An exposed phenylalanine on a strand of nitrite reductase marks the target site, with a leucine nearby and histidine-bearing loops to one side. The binder is an 82-residue, three-helix minibinder. All structures and effects on binding described here are computed, not measured in a laboratory.

Target sequence: MEWLALGSIEEIPALGGRYVDTPQGQIAILRNENDEIFAVSNRCPHRGGPLSEGFVSGKIVFCPLHNWQIDLEKGEAMAPDHGCVKTFPVKIEDQQVWLGLVGVTP

Starting binder: PSEELRRLLEEQALAYRRAMERIRRRARERGGPSSVSLEELRRFRRPYARAHRRVMRYFRENGIRDEESARLLWEPLKRALQ

In silico complex, binder last:
């Protein structure tokens, strides 16, 4: 598995995120209130809203367009909505955030 | 889009930006994101939620759906967040 260095956690906006362009597509890098980092495809399953611009709380991101809630652990829209996003591995080592470039769909 | 819809979309986009700014300012003031509870996040987003409901009502009343609504929502939001 190939790992991409993303820098320190402080470079990810709190309660939201940023994105990176990769060979696997644009990936949202999201940071919650407990400094947990999640990585998902940067496209809401509804109509492609940029999840990197959404509010993040716990393990949920709110898509900024139609306010769908996306479960960041499962890579799924929460009821009553439906659909999936790829999730990507993230690890933190030596104060460095690393992104794994192999996506998983539920 | 109509002048009415443009105003609604701009109000929503600015309310979203203000909510994000307020939430992140609170986190900075209080020593990190863990200082912002879900209840506070909902409260800071409430003006946005009201503006968003007005936009969604307009969309329903005028048959604006799916891809068209996504394009209309994103462009003013993108400008507000730059």
């Amino acid at each position: 598995m190939e790992w991409l260095a993303l820098g320190s956690i402080e470079e990810i906006p709190a309660l939201g995120g940023r994105y990176v362009d990769t060979p696997q597509g644009q990936i949202a890098i999201l940071r919650n209130e407990n400094d947990e980092i999640f990585a998902v495809s940067n496209r809401c399953p509804h109509r492609g809203g940029p999840l990197s611009e959404g509010f993040v709380s716990g393990k949920i991101v709110f898509c900024p367009l139609h306010n769908w809630q996306i479960d960041l652990e499962k890579g799924e829209a929460m009821a009553p909505d439906h659909g999936c996003v790829k999730t990507f591995p993230v690890k933190i080592e030596d104060q460095q955030v690393w992104l794994g470039l192999v996506g998983v769909t539920p | 889009p109509s002048e009415e819809l443009r105003r609604l979309l701009e109000e929503q986009a600015l309310a979203y930006r203000r909510a994000m700014e307020r939430i992140r300012r609170r986190a900075r003031e209080r020593g990190g994101p863990s200082s912002v509870s879900l209840e506070e996040l909902r409260r800071f987003r409430r003006p946005y939620a009201r503006a968003h409901r007005r936009v969604m009502r307009y969309f329903r009343e005028n048959g604006i759906r799916d891809e068209e609504s996504a394009r209309l929502l994103w462009e003013p939001l993108k400008r507000a967040l730059q």

At the start, binder helix 1 covers that phenylalanine, target Phe55, and the following loop meets target Ala14, Leu15 and Glu33. Helix 2 reaches target Phe55 and Asn67, while helix 3 lies along the target loops carrying Arg47 and His66. Each mutant alters the best design so far and is compared with it.

Does p.Ala49Met make the starting design a better binder?

Result: Yes, a far better one is predicted. Ala49, on helix 2, has no lasting contact with the target, whereas methionine reaches target Asn67, probably filling unused space. Binder Leu38 and Arg45 also gain contact with target Phe62, although binder Arg24 loses its hydrogen bond to the target Ala14 backbone. The change is kept.

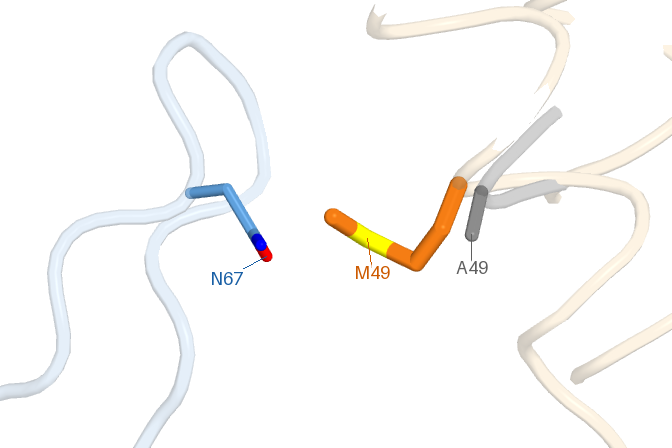
The change p.Ala49Met beside target Asn67, with the old side chain grey, the new one orange and the target blue. Only one of the repeated predictions is pictured each time, with dashes for its possible hydrogen bonds; a bond that most other predictions lack is treated as absent in the text.

True or false: p.Tyr16Gly changes binding very little?

Result: False; predicted binding deteriorates sharply. Tyr16, on helix 1, hydrogen-bonds to the backbone of target Glu53 and rests against target Phe55 and Pro64. With glycine, the binder cannot be placed reliably. Glycine removes the whole side chain and may also loosen the helix, so tyrosine stays.

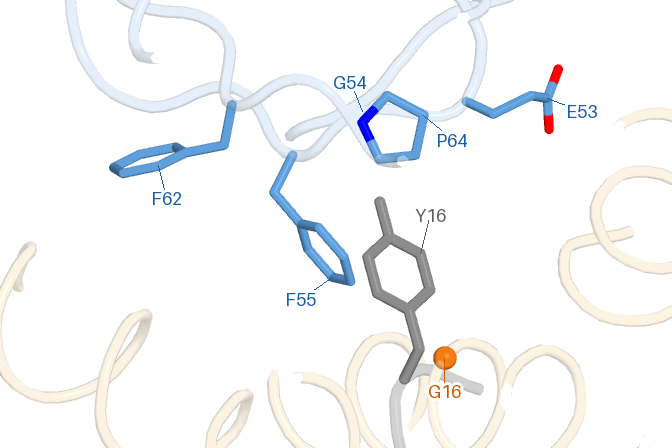
The change p.Tyr16Gly with target Glu53, Phe55 and Pro64.

Is complex formation favoured or disfavoured by p.Ala19Ile?

Result: Strongly disfavoured, by prediction. Ala19, on helix 1, already touches target Phe55, and the mutant has no convincing bound arrangement. A branched side chain probably crowds a space suited to a methyl group. Alanine stays.

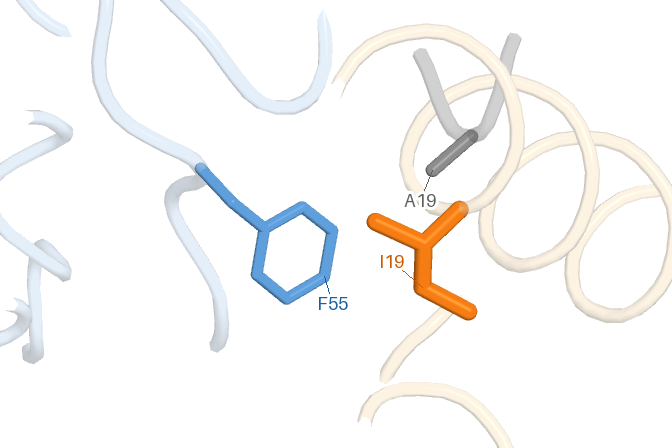
The change p.Ala19Ile beside target Phe55.

Do p.Ala70Thr and p.Leu81Tyr together improve complementarity at the interface?

Result: No, modelled binding worsens greatly. On helix 3, Ala70 grazes target Arg47, Leu65 and His66, and Leu81 lies against target Glu53. The mutant's placement is uncertain. Added bulk at either position could be responsible, and the pair is dropped.

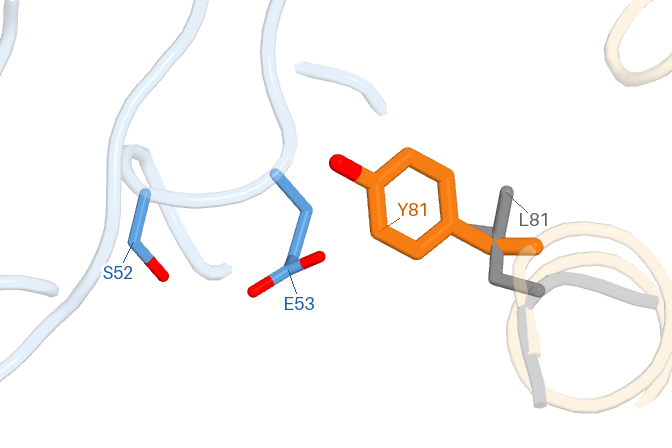
The change p.Leu81Tyr with target Ser52 and Glu53.

Does p.Tyr16Ile make this a better binder?

Result: No, a much worse one is expected, with no dependable complex. Isoleucine is hydrophobic but lacks both the ring that meets target Phe55 and Pro64 and the hydroxyl that reaches target Glu53. Taken with the glycine mutant, this suggests a need for tyrosine's reach and hydrogen bonding. Tyr16 is retained.

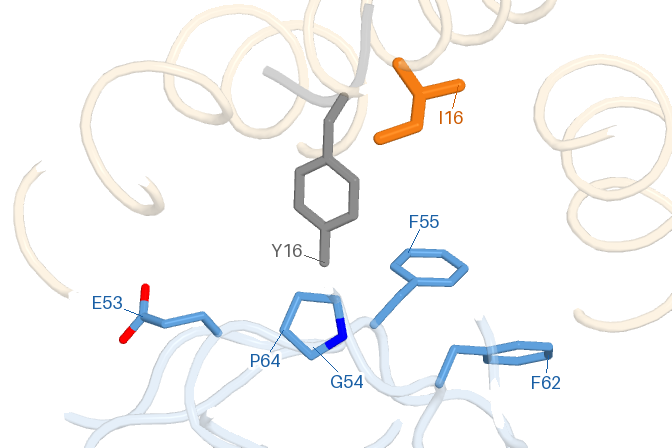
The change p.Tyr16Ile with target Glu53, Phe55 and Pro64.

True or false: p.His52Gln has little effect on binding?

Result: False; computed binding falls steeply. His52, on helix 2, leans on target His66. Glutamine instead hydrogen-bonds to the backbone of target Leu65, and binder Ala19 loses contact with target Phe55. The new bond apparently cannot repay the lost packing, so histidine stays.

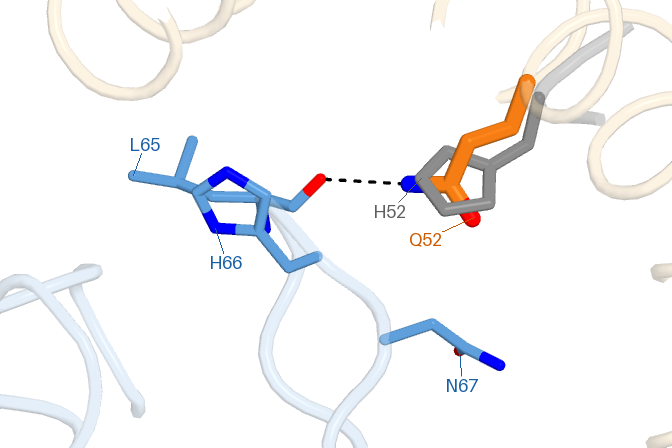
The change p.His52Gln with target Leu65, His66 and Asn67.

Is complex formation favoured or disfavoured by p.Leu73Tyr with p.Trp74Tyr?

Result: Heavily disfavoured in the prediction. On helix 3, Leu73 covers target Leu65 and His66, while Trp74 spans target Pro50, Glu53 and Leu65. The double mutant finds no clear position on the target. Tyrosines may fit this largely nonpolar patch poorly, but neither change can be blamed alone. Both are discarded.

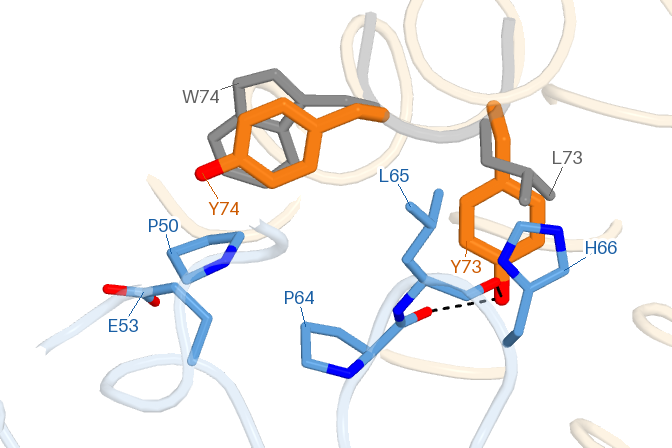
The changes p.Leu73Tyr and p.Trp74Tyr with target Pro50, Glu53, Leu65 and His66.

Do p.Arg17Lys and p.Arg65Ser together improve the match with the target?

Result: Yes, predicted binding improves. Neither binder position 17, on helix 1, nor 65, in a loop, holds a steady target contact before or after, and binder Asp66 even loses its salt bridge to target Arg47. The contacts do not explain the gain. Both changes are carried forward.

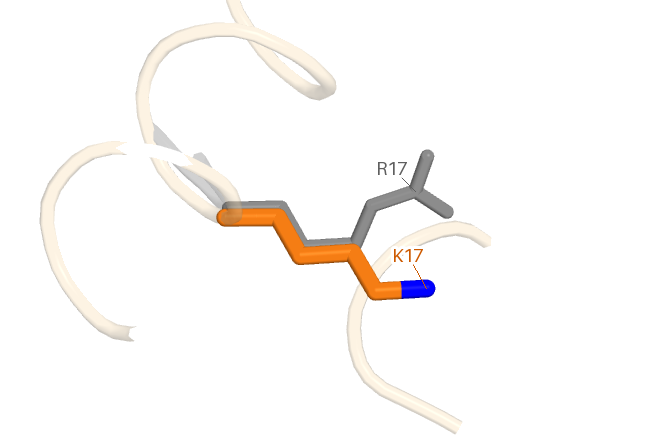
The change p.Arg17Lys, with no target residue near enough to draw.

Does p.Leu38Glu make this a better binder?

Result: No, it is predicted to be far worse. Leu38, on helix 2, touches target Phe62, while glutamate makes no stable contact. Binder Tyr16 gains a hydrogen bond to the target Phe55 backbone, but it and binder Ala19 stop packing against that residue, and binder Val36 leaves target Leu15. A charge beside this hydrophobic patch plausibly unsettles the fit. Leucine stays.

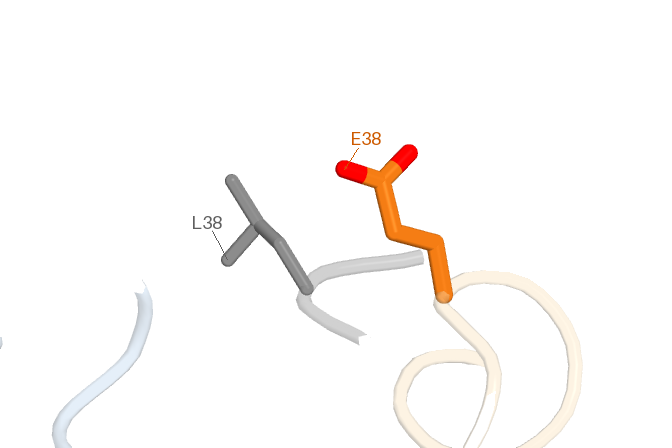
The change p.Leu38Glu, with the old binder laid onto the new pose and no target residue near enough to draw.

True or false: p.Glu67Ala leaves binding much as it is?

Result: False; modelled binding deteriorates greatly. Glu67, on helix 3, lies against target Arg47, a contact alanine loses. Binder Asp66 also stops packing against target His46, though binder Tyr48 gains a hydrogen bond to the target Pro64 backbone. An acidic side chain probably suits the positive charge on this target loop, and it is retained.

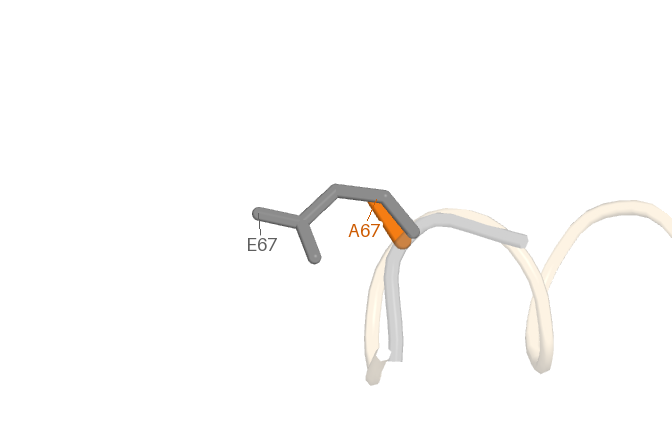
The change p.Glu67Ala, with the old binder overlaid on the new pose and no target residue close enough to show.

Is complex formation favoured or disfavoured by p.Arg24Glu?

Result: It is predicted to be strongly disfavoured. In the best design so far, Arg24 on helix 1 again hydrogen-bonds to the backbone of target Ala14. Glutamate cannot donate a hydrogen bond to a backbone carbonyl, which may be why no reliable complex emerges. The change is dropped.

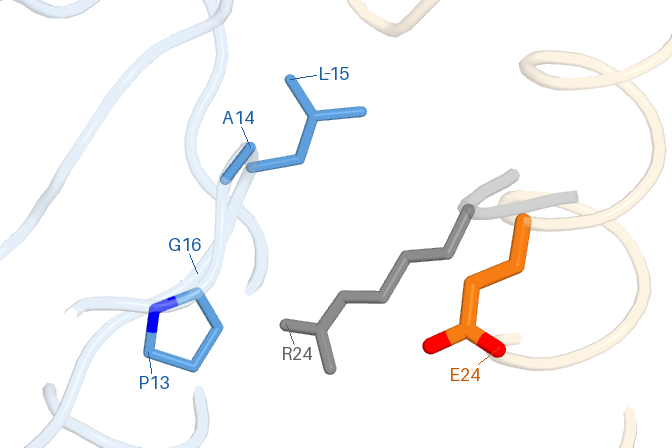
The change p.Arg24Glu with target Pro13, Ala14, Leu15 and Gly16.

Does p.Arg24Gln improve complementarity at the interface?

Result: No, computed binding worsens, though less than with glutamate. Glutamine preserves the hydrogen bond to the target Ala14 backbone, which may explain the milder loss. Arginine's length or charge perhaps adds something beyond that bond. This mutant is set aside.

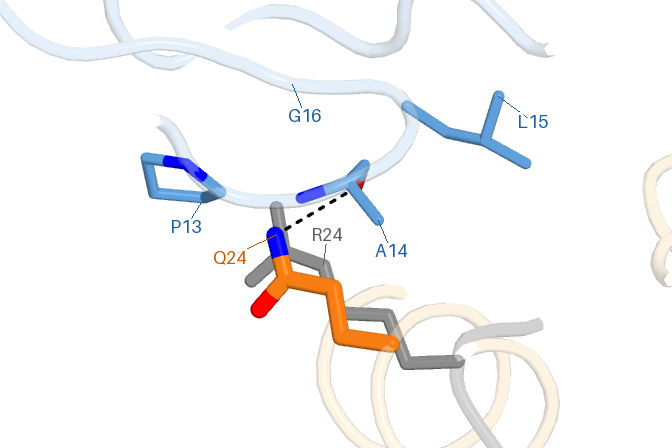
The change p.Arg24Gln with target Pro13, Ala14, Leu15 and Gly16.

Do p.Arg45Tyr and p.Asp66Lys together make a better binder?

Result: No, a far worse one is predicted, with no trustworthy placement. Arg45, on helix 2, lies across target Phe55 and Phe62 and hydrogen-bonds to target Asn67. Asp66, on helix 3, hydrogen-bonds to target His46. Tyrosine may not reproduce arginine's contacts, and lysine may be repelled by target Arg47, but the effects cannot be separated here. Neither is kept.

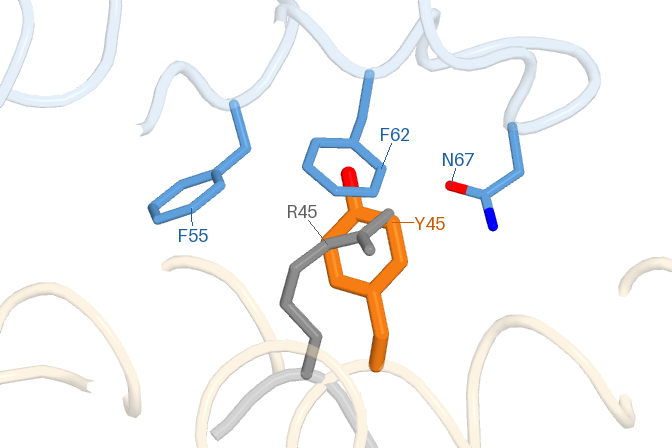
The change p.Arg45Tyr with target Phe55, Phe62 and Asn67.

True or false: p.Arg24Gln with p.Leu41Phe changes binding very little?

Result: False; predicted binding improves. Leu41, on helix 2, touches target Phe55 and Phe62, and phenylalanine extends that coverage to target Leu15, Val56 and Ser57. Binder Gln24 keeps the bond to target Ala14, while binder His52 gains contact with target Asn67 and binder Tyr48 loses it. Since p.Arg24Gln alone is unfavourable, the gain most likely comes from the larger ring filling the hydrophobic patch. Both changes are carried forward.

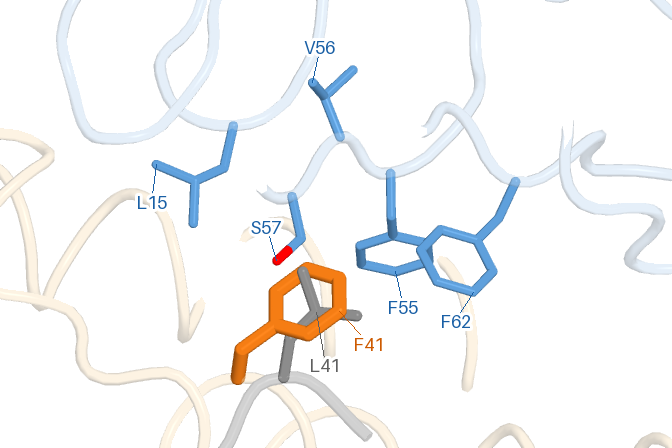
The change p.Leu41Phe with target Leu15, Phe55, Val56, Ser57 and Phe62.

Is complex formation favoured or disfavoured by p.Gln24Met with p.Phe41His?

Result: Greatly disfavoured, as modelled, and the binding arrangement becomes uncertain. Methionine's side chain cannot donate the hydrogen bond to target Ala14, and histidine offers a smaller, more polar ring to target Leu15, Phe55 and Phe62. Either could account for the loss, and both are dropped.

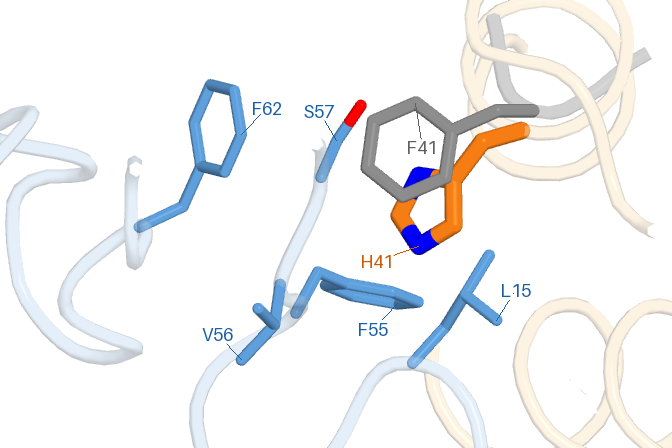
The change p.Phe41His, laid onto the earlier design's pose, with target Leu15, Phe55 and Phe62.

Do p.Arg45Met and p.Met56Arg together improve complementarity?

Result: No, binding is expected to worsen severely, and no clear complex is found. Methionine at binder position 45 cannot replace arginine's hydrogen bond to target Asn67. Binder Met56, also on helix 2, only brushes target His66, and arginine there adds bulk and charge. Their separate effects are unknown, and neither is kept.

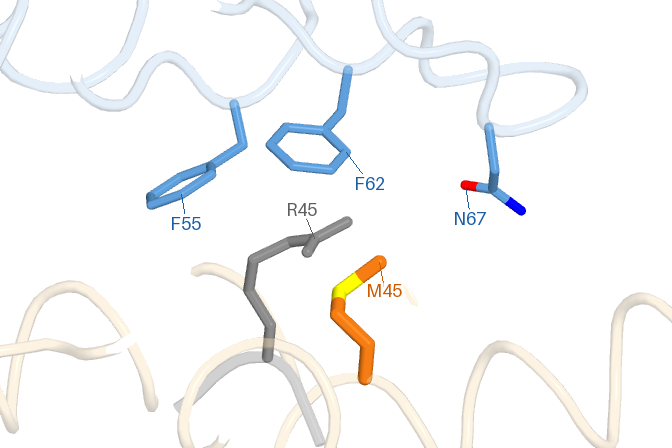
The change p.Arg45Met with target Phe55, Phe62 and Asn67.

Does p.Met20Lys make this a better binder?

Result: No, it is predicted to be about the same. Like Met20 on helix 1, lysine rests on target Phe55, and it adds a salt bridge to target Glu53 and a hydrogen bond to that residue's backbone. Binder Leu81 also regains contact with target Glu53. The cost of drawing charged groups out of water may offset these gains. Methionine stays.

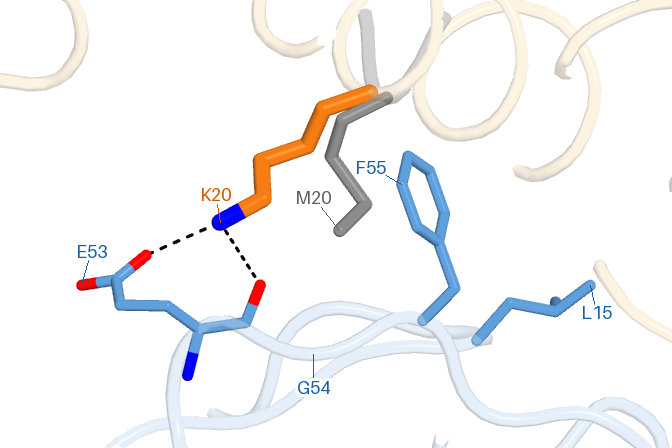
The change p.Met20Lys with target Leu15, Glu53, Gly54 and Phe55.

True or false: p.Arg45Phe makes little difference to binding?

Result: False; computed binding deteriorates sharply, leaving no reliable placement. Phenylalanine might seem suited to target Phe55 and Phe62, but it cannot hydrogen-bond to target Asn67. Arginine's flexible stem and polar tip probably both matter, an inference consistent with the tyrosine and methionine double mutants. Arg45 stays.

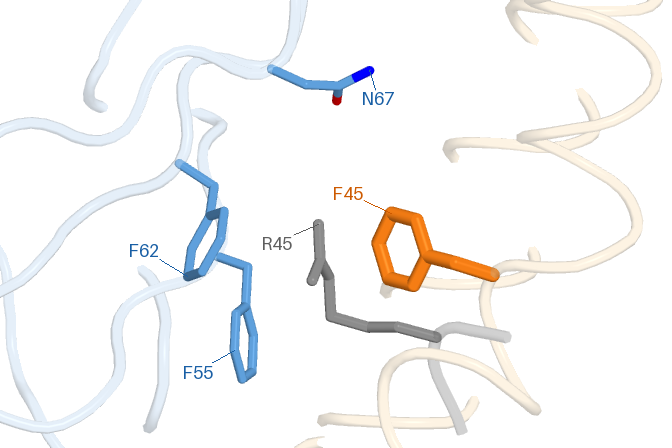
The change p.Arg45Phe with target Phe55, Phe62 and Asn67.

The best design overall carries p.Arg17Lys, p.Arg24Gln, p.Leu41Phe, p.Ala49Met and p.Arg65Ser. It is predicted to bind far better than the start, with a confidently modelled interface.

Final binder: PSEELRRLLEEQALAYKRAMERIQRRARERGGPSSVSLEEFRRFRRPYMRAHRRVMRYFRENGISDEESARLLWEPLKRALQ

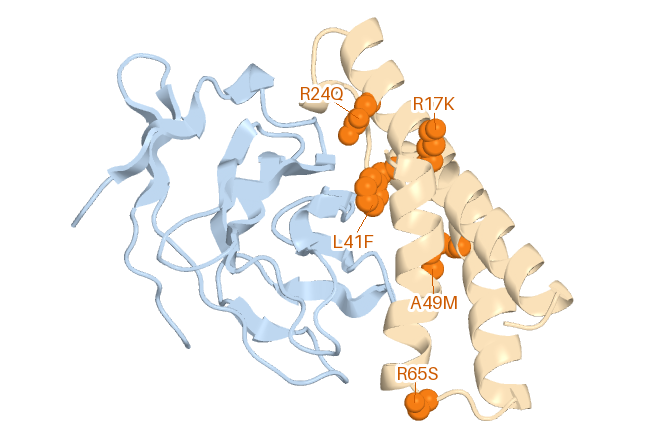
The whole final complex, with the target pale blue, the binder pale orange and side chains that differ from the start as orange spheres.

The predictions favour a binder that closely covers target Leu15, Phe55 and Phe62. On the binder, that means tyrosine at 16, a small residue at 19, leucine at 38, phenylalanine at 41 and arginine at 45, with methionine at 49 reaching target Asn67. Binder position 20 accepts methionine or lysine, while 24 prefers a hydrogen-bond donor, arginine over glutamine when compared alone. Along the target's histidine-bearing loops, the predictions favour keeping binder His52 and Glu67 and, on the evidence of a paired change, Leu73 and Trp74. They disfavour added bulk at binder position 19, negative charge at 24 or 38, and purely hydrophobic replacements for binder Tyr16 or Arg45, each of which combines packing with a hydrogen bond.